# Mutations in an antibody Fv against an AMP-binding enzyme C-terminal domain-containing protein

The target was an AMP-binding enzyme C-terminal domain-containing protein from Actinomycetota.

Target sequence (residues cited without a prefix): MTITGRLTAVIIRGGENISIAEVEGVLERHPAVRHAVVIGYPDDRLGERVAAVVVAPSDFDLTACRQWFADQAVARFKTPEHVVRVDAIPTLAAGKPDRAALARLLSDSLG

Starting Fv (heavy chain H: and light chain L:, each numbered sequentially): VH: EVQLQQSGPELVKPGASVKISCKASGYTFRFVMYNWMKQSPEKSLEWIGEIDLYDGGTTDNQKFKAKATLTVDKSSSTAYMQLKSLTSEDSAVYYCARDLFEYWGQGTSVTVSS VL: DIVLTQSPASLAVSLGQRATISCRASESLTDGNYRGLQWYQQKPGQPPKVLIYAASKLDSGVPARFSGSGSGTDFSLNIHPVEEDDIAMYFCQQELRDPLTFGGGTKLEIK

The predicted pose of the binder on its target:
Amino acid sequence: MTITGRLTAVIIRGGENISIAEVEGVLERHPAVRHAVVIGYPDDRLGERVAAVVVAPSDFDLTACRQWFADQAVARFKTPEHVVRVDAIPTLAAGKPDRAALARLLSDSLG
Amino acid sequence: EVQLQQSGPELVKPGASVKISCKASGYTFRFVMYNWMKQSPEKSLEWIGEIDLYDGGTTDNQKFKAKATLTVDKSSSTAYMQLKSLTSEDSAVYYCARDLFEYWGQGTSVTVSS
Amino acid sequence: DIVLTQSPASLAVSLGQRATISCRASESLTDGNYRGLQWYQQKPGQPPKVLIYAASKLDSGVPARFSGSGSGTDFSLNIHPVEEDDIAMYFCQQELRDPLTFGGGTKLEIK
């Protein structure tokens, strides 16, 4: 369990490691964000970019997210570049986020 | 290859407004941030702000929030910056650049004279 | 705002010698292993061109005689050997936190 708990998923953006847990933590400190899952998505220039899938009101958009991260003094390269709002986070057994389902949802949203 | 083409030079009177365009050509990505910079005659560079082509979301330098308005037309891959209530302190070359600063427009000279 | 102070403002160097340009930040530009500082070259009548990103990574097509180093608040751009084509203005820029800020520039000349 310790090794699994230590296997922190990262997003590699332009060769820089971004902790998914760190970004999710920043998002979930926002008063309007009930749940957040952070996912890397493919980018031709950077390898990956950062997306956030959130359970939040309709006015929590990319602008609001970036302002929140700036208010929290989080470095720019860690800040989500795409925000998708959902009614509920798809989950696997034991309540873990279904990251494969979320990746497909994100791919559809990105077109 | 990506090229950023800015609109031409502007010579205007104090109090006027100008709208500078920055059009990407060649090939563009769907999720692209455009940055705007001001370069004063002494070669100082200042960041004005950043706009997301996808949803029009901005991050603004508070110093320029009352001066500059950033917009996009994603159908034409064009970013715009409107400068209002111009004074002589606004005379500068203005640049747009992509989110990694890897591509810069050629610059738009704005001259405010009475 | 993070203030970047470049020195010297003007530098004259003989062909084949080393030019060193300093950039000092009012706050640390290091976040984990990431160093959010870039270096630009600008020739007369042209936009700036990125040389170095993430403090020490050469941009594509930039000659190896350019190098960047530093961490925390102190960063340097080195040019060795200096060639006639290197006559230009050089700027540092931090991209760690909003608002993005630039150094005042250093003019490099050949003596």

All structures and binding effects here were computed rather than measured, so experiments might disagree with them.

## Variant 1: H:p.Glu102Asp

H:Glu102, in CDR-H3, formed a salt bridge with target Arg45. Shortened to aspartate, it gave a variant that was predicted to bind more tightly than the starting design and became the reference for later comparisons. H:Asp102 kept the bridge. A shorter side chain may lose less freedom when it pairs, although the contacts themselves did not explain the gain.

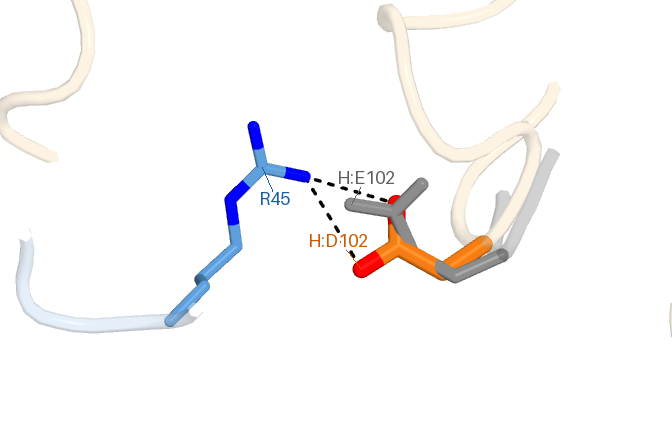
H:p.Glu102Asp, with the old side chain in gray, the new one in orange and target Arg45 in blue. Dashes in these pictures mark polar contacts in a single prediction; some don't hold up in repeat predictions, and the text doesn't count them.

## Variant 2: H:p.Phe29Tyr and H:p.Asp102Glu

H:Phe29, in CDR-H1, had no stable contact with the target, while H:Asp102 paired with Arg45. The variant was predicted to bind more weakly, and the reference stood. H:Tyr29 only grazed Leu110 and Gly111, and H:Glu102 lay against Arg45 with the bridge intact. Undoing the previous mutation probably contributed, leaving the tyrosine's effect unclear.

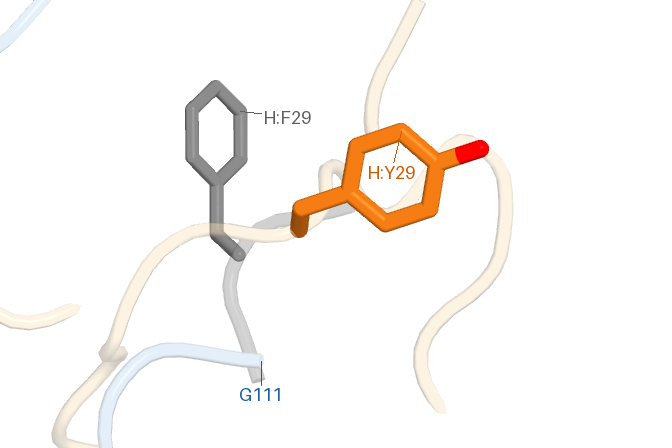
H:p.Phe29Tyr near target Gly111, with the old binder superimposed on the new pose.

## Variant 3: H:p.Asp99Gly and L:p.Glu95Leu

H:Asp99, in CDR-H3, formed a salt bridge with Arg49 while lying near the like-charged Glu81. L:Glu95, in CDR-L3, brushed Arg76. With both acids removed, the Fv was predicted to bind much more weakly and could not be placed reliably on the target. Losing the Arg49 bridge was a plausible cause, but the two mutations were not separated.

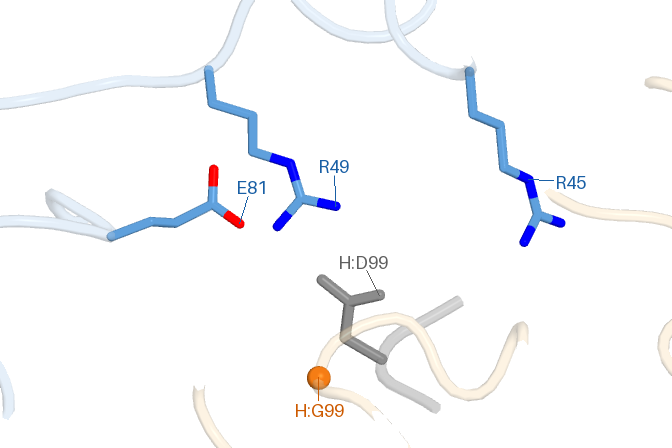
H:p.Asp99Gly with target Arg45, Arg49 and Glu81.

## Variant 4: H:p.Leu100Asp

H:Leu100, in CDR-H3, rested against Arg45 and Leu46. The aspartate variant was predicted to bind much more weakly, and no dependable model of its complex emerged. Despite the arginines nearby, a carboxylate probably suited this spot poorly, because it would have to shed water to sit against the nonpolar Leu46.

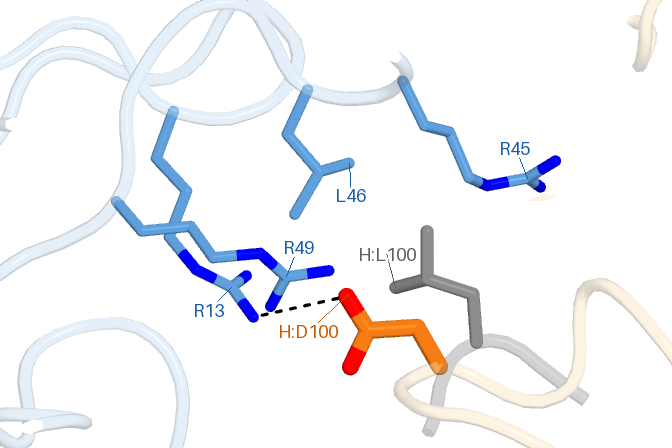
H:p.Leu100Asp among target Arg13, Arg45, Leu46 and Arg49.

## Variant 5: L:p.Tyr34Phe

The ring of L:Tyr34, in CDR-L1, lay against Glu16 and Phe77. Removing its hydroxyl left predicted binding essentially unchanged, so the reference was kept. L:Phe34 met the same target residues, suggesting that the hydroxyl contributed little.

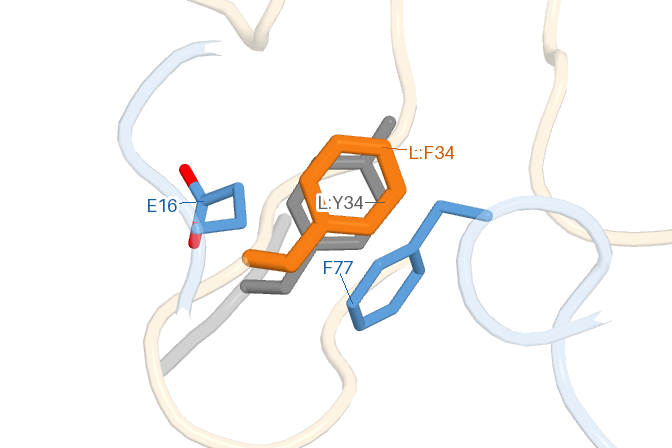
L:p.Tyr34Phe beside target Glu16 and Phe77.

## Variant 6: L:p.Tyr34Arg

The same tyrosine, in contact with Glu16 and Phe77, was next exchanged for arginine. This variant was predicted to bind much more weakly, and its position on the target was uncertain. Arginine could in principle pair with Glu16, but a flexible, charged chain was probably a poor substitute for a ring against Phe77.

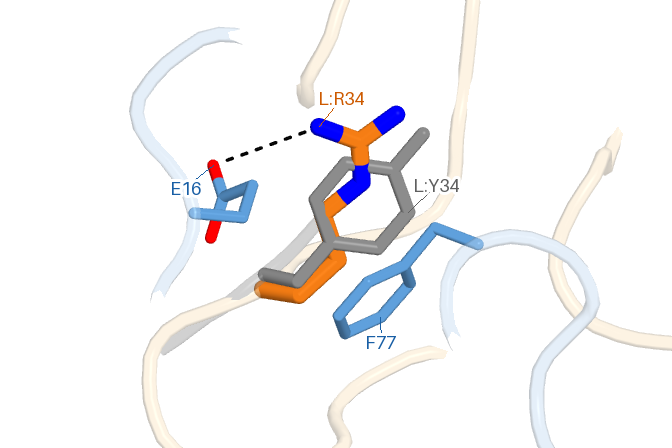
L:p.Tyr34Arg beside target Glu16 and Phe77.

## Variant 7: H:p.Asp99Asn and L:p.Asp31Val

H:Asp99 paired with Arg49, and L:Asp31, in CDR-L1, paired with Lys78 while touching Phe77. Replacing both gave an Fv predicted to bind much more weakly, with no trustworthy bound structure. Neither asparagine nor valine can form a salt bridge, so either lost charge, or both, could have been responsible.

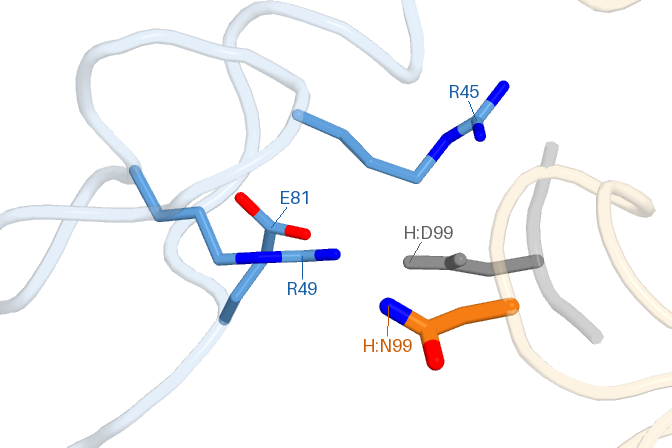
H:p.Asp99Asn with target Arg45, Arg49 and Glu81.

## Variant 8: H:p.Leu100Thr and L:p.Asp98Glu

H:Leu100 contacted Arg45 and Leu46, and L:Asp98, in CDR-L3, formed a salt bridge with Arg76. The variant was predicted to bind about as tightly as the reference and was not carried forward.

H:Thr100 preserved both contacts, as an uncharged residue with a methyl group might. L:Glu98 bridged to both Arg66 and Arg76, and L:Glu95 gained a bridge to Arg76. The additional ion pairs brought no net benefit, although opposing effects of the two mutations could have cancelled.

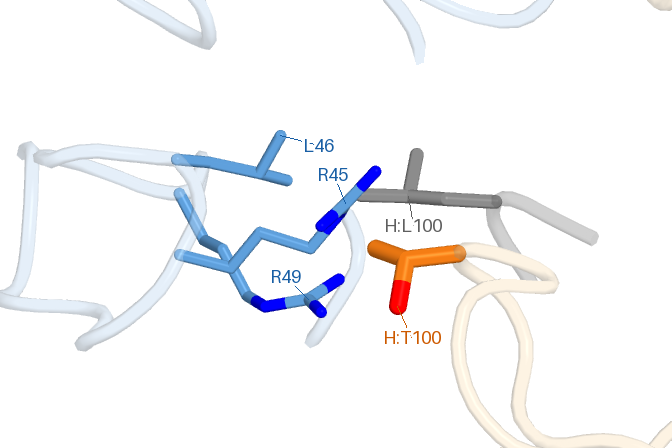
H:p.Leu100Thr with target Arg45, Leu46 and Arg49.

## Variant 9: H:p.Tyr54Asn and H:p.Asp99Pro

H:Tyr54, in CDR-H2, leaned on His82 and hydrogen-bonded to the Ser109 backbone, while H:Asp99 paired with Arg49. The double mutant was predicted to bind more weakly. H:Asn54 scarcely reached His82 and Ser109, and H:Pro99 only skimmed Arg45. The loss of ring packing, hydrogen bond and salt bridge could each have played a part.

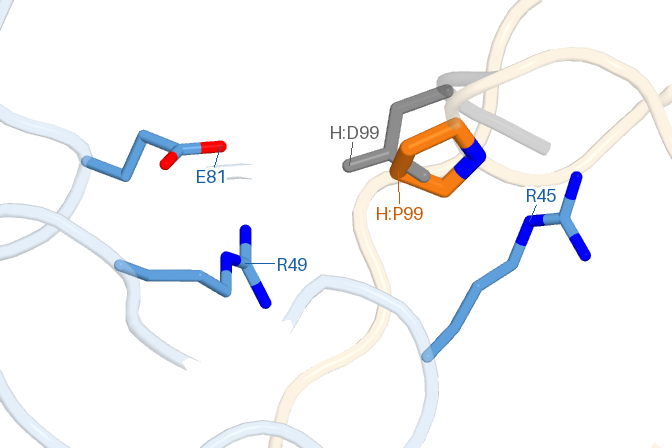
H:p.Asp99Pro with target Arg45, Arg49 and Glu81.

## Variant 10: H:p.Asp55Trp and H:p.Gly57Arg

In CDR-H2, H:Asp55 lightly touched Leu62, as H:Gly57 did Thr63. With larger residues at both positions, the Fv was predicted to bind much more weakly, and no reliable complex was obtained. The new side chains may have crowded this target helix, or the loop may have needed glycine's flexibility.

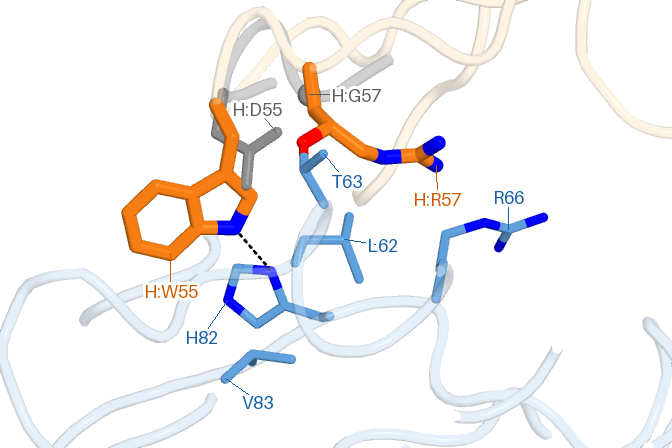
H:p.Asp55Trp and H:p.Gly57Arg with target Leu62, Thr63, Arg66, His82 and Val83.

## Variant 11: H:p.Phe31Tyr and L:p.Glu95Asp

H:Phe31, in CDR-H1, sat against His82 and Leu110, while L:Glu95 made marginal contact with Arg76. Predicted to bind more tightly, this variant became the reference. H:Tyr31 kept the Leu110 contact but not the one with His82, and L:Asp95 made a backbone hydrogen bond with Arg76. That bond may have helped, but neither mutation was tested alone.

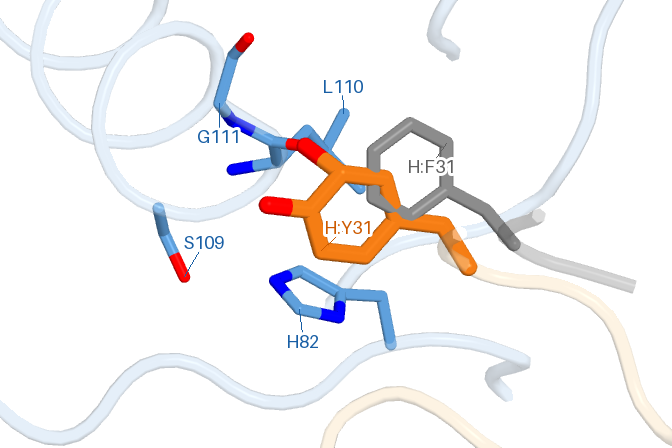
H:p.Phe31Tyr with target His82, Ser109, Leu110 and Gly111.

## Variant 12: H:p.Asp99Asn

In the new reference, H:Asp99 formed salt bridges with both Arg45 and Arg49, plus a backbone hydrogen bond with Arg45. The asparagine variant was predicted to bind much more weakly and had no well-defined placement. Asparagine is nearly the same size as aspartate but neutral, so this single mutation pointed to the charge. Attraction to the arginines apparently outweighed repulsion from nearby Glu81.

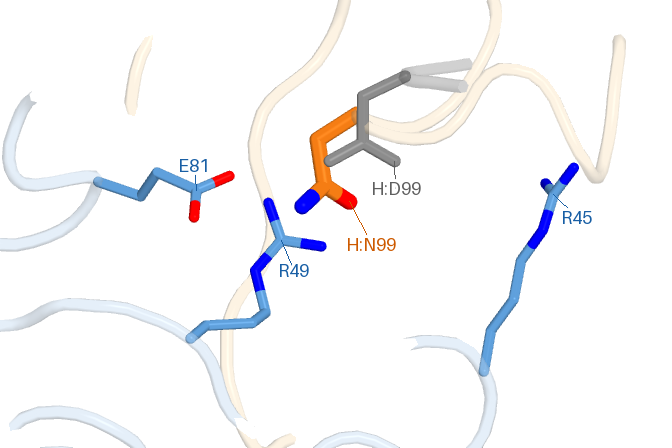
H:p.Asp99Asn beside target Arg45, Arg49 and Glu81.

## Variant 13: H:p.Asp52Ser and L:p.Tyr34Phe

H:Asp52, in CDR-H2, lay against Leu62, and L:Tyr34 against Glu16 and Phe77. The variant was predicted to bind much more tightly, and both mutations entered the reference.

H:Ser52 just reached Leu62 and Glu81, while L:Phe34 retained the ring contacts. Elsewhere, H:Arg30 gained a hydrogen bond to the Gly111 backbone, H:Tyr31 met Tyr41, and H:Tyr54 met Leu110. H:Leu100 lost contact with Arg45, and L:Lys57 lost a hydrogen bond to the Gly14 backbone.

Since L:p.Tyr34Phe alone had been neutral, the serine was the likelier contributor, although that test used an earlier reference. Removing a negative charge beside Leu62 and near Glu81 may have let the heavy-chain loops settle more favorably.

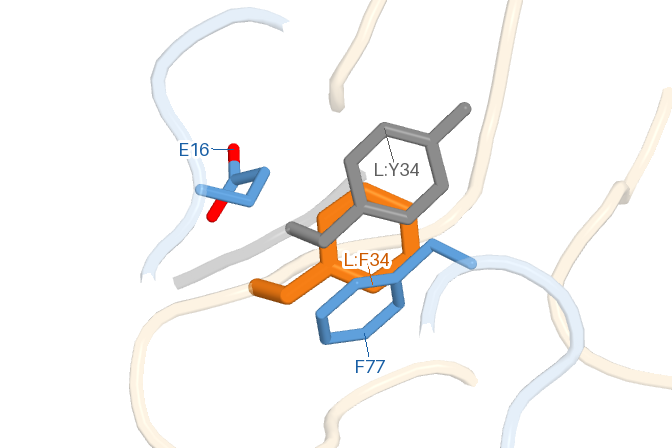
L:p.Tyr34Phe with target Glu16 and Phe77.

## Variant 14: H:p.Phe29Met and L:p.Phe34Leu

H:Phe29 now grazed Arg45, and L:Phe34 rested on Glu16 and Phe77. Without these two rings, the Fv was predicted to bind much more weakly. H:Met29 made no lasting target contact, whereas L:Leu34 kept both partners. L:Asp95 regained a backbone hydrogen bond with Arg76, but H:Tyr54 parted from Leu110 and H:Thr59 from Arg66. Either altered CDR-H1 shape or poorer packing by leucine could have mattered.

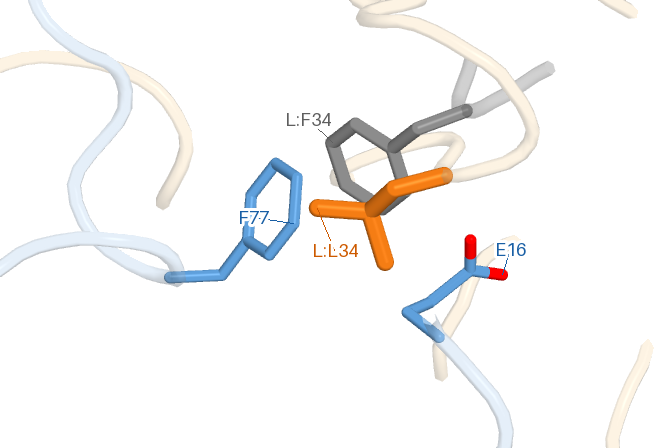
L:p.Phe34Leu with target Glu16 and Phe77.

## Variant 15: H:p.Met33Lys

H:Met33, in CDR-H1, lay along Arg66. Lysine here gave a variant predicted to bind more weakly. H:Lys33 formed a salt bridge with Glu81 but brought its charge close to Arg49 and Arg66, and the bridge from H:Glu50 to Arg66 was among the contacts lost. Repulsion and disturbed neighbors probably cost more than the new pair returned.

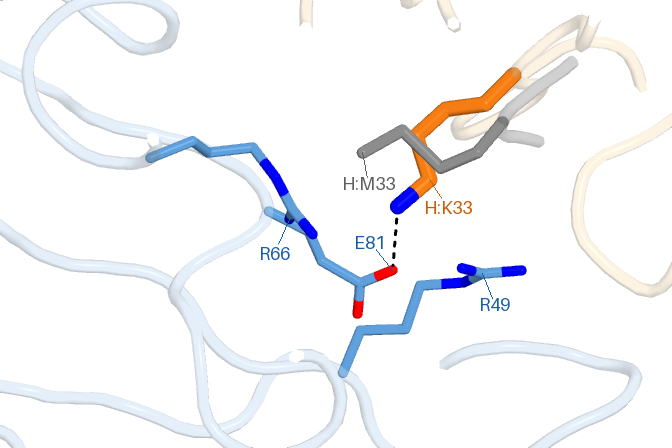
H:p.Met33Lys among target Arg49, Arg66 and Glu81.

## Variant 16: H:p.Thr59Glu

H:Thr59, in CDR-H2, hydrogen-bonded to Arg66. The glutamate variant was predicted to bind much more weakly. Yet H:Glu59 formed salt bridges with Arg66 and Arg76, so the contacts did not explain the result. Possibly another acid was unfavorable where H:Glu50 and L:Asp98 already served these arginines.

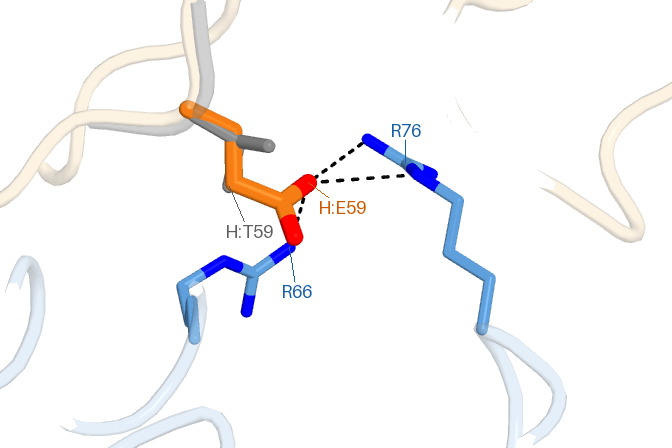
H:p.Thr59Glu with target Arg66 and Arg76.

## Variant 17: H:p.Val32Phe and L:p.Asp98Lys

H:Val32, in CDR-H1, brushed Arg45 and Arg49, and L:Asp98 paired with Arg76. This combination was predicted to bind much more weakly. L:Lys98 put a positive charge near Arg66 and Arg76. H:Phe32 pressed on Arg49, and contacts around Arg45 shifted, with H:Asp99 losing its bonds to that residue and L:Asp59 gaining a bridge. Both the charge reversal and the added bulk were plausible causes.

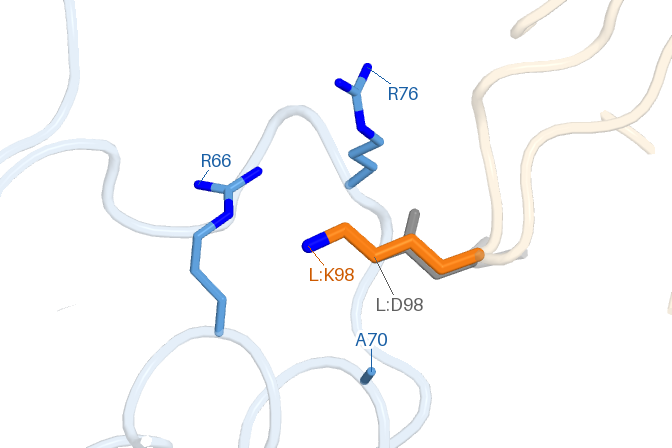
L:p.Asp98Lys with target Arg66, Ala70 and Arg76.

## Variant 18: H:p.Phe29Trp and H:p.Asp99Trp

H:Phe29 made only glancing contact with Arg45, whereas H:Asp99 bridged Arg45 and Arg49. With tryptophan at both sites, the Fv was predicted to bind much more weakly. H:Trp29 had no persistent target contact, and H:Trp99 merely skimmed Arg13, Arg49 and Glu81. New contacts from other binder residues to Arg45 apparently did not compensate. The result fit a need for H:Asp99 without excluding a cost from H:Trp29.

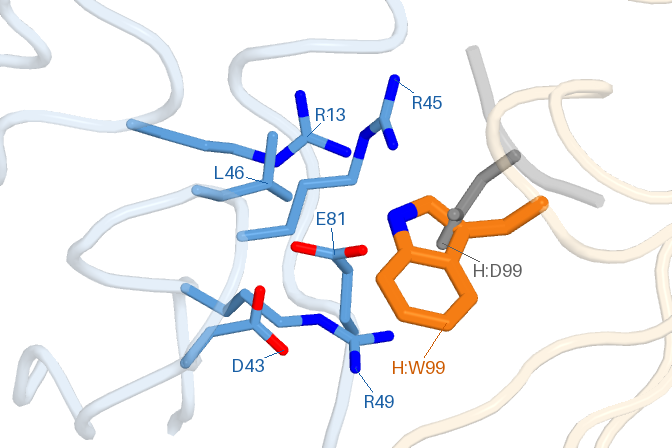
H:p.Asp99Trp with target Arg13, Asp43, Arg45, Leu46, Arg49 and Glu81.

## The final design and what the predictions favor

Variant 13 was the best design overall and was predicted to bind much more tightly than the starting Fv. It carried H:p.Phe31Tyr, H:p.Asp52Ser, H:p.Glu102Asp, L:p.Tyr34Phe and L:p.Glu95Asp, and its interface was modelled with confidence.

Final sequence: VH: EVQLQQSGPELVKPGASVKISCKASGYTFRYVMYNWMKQSPEKSLEWIGEISLYDGGTTDNQKFKAKATLTVDKSSSTAYMQLKSLTSEDSAVYYCARDLFDYWGQGTSVTVSS VL: DIVLTQSPASLAVSLGQRATISCRASESLTDGNFRGLQWYQQKPGQPPKVLIYAASKLDSGVPARFSGSGSGTDFSLNIHPVEEDDIAMYFCQQDLRDPLTFGGGTKLEIK

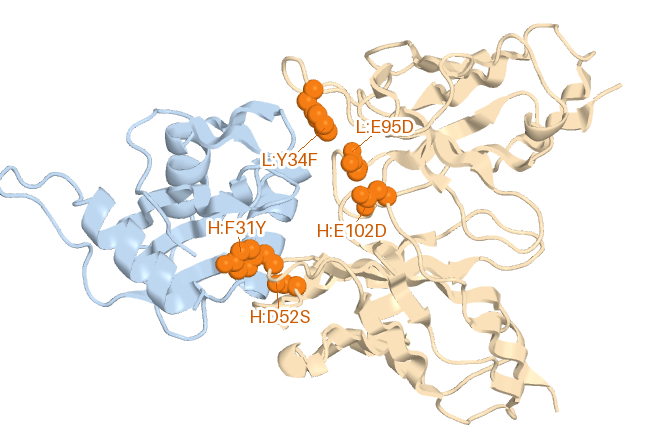
The final complex, with the target in pale blue, the binder in pale orange and side chains that differ from the start as orange spheres.

The predictions favored well-placed acids facing the target's basic residues. The clearest case was H:Asp99, which paired with Arg45 and Arg49, joined by H:Asp102, where aspartate was preferred to glutamate. In the final model, H:Glu50 engaged Arg66 and Arg76, L:Asp98 engaged Arg76, and L:Asp31 engaged Lys78, although these were not tested individually.

Around those charges, the predictions favored uncharged packing: an aromatic ring at L:34 against Glu16 and Phe77, and leucine or perhaps threonine at H:100 against Leu46. The best design also set H:Tyr31 and H:Tyr54 against Leu110, with a small, neutral serine at H:52 near Leu62 and Glu81.

The predictions argued against neutralizing H:99, placing a positive charge at H:33 or L:34, or adding an acid at H:59 or H:100. Paired mutations also cautioned against lysine at L:98 and bulky residues at H:55 and H:57. Even on this arginine-rich surface, additional salt bridges did not by themselves mean tighter predicted binding.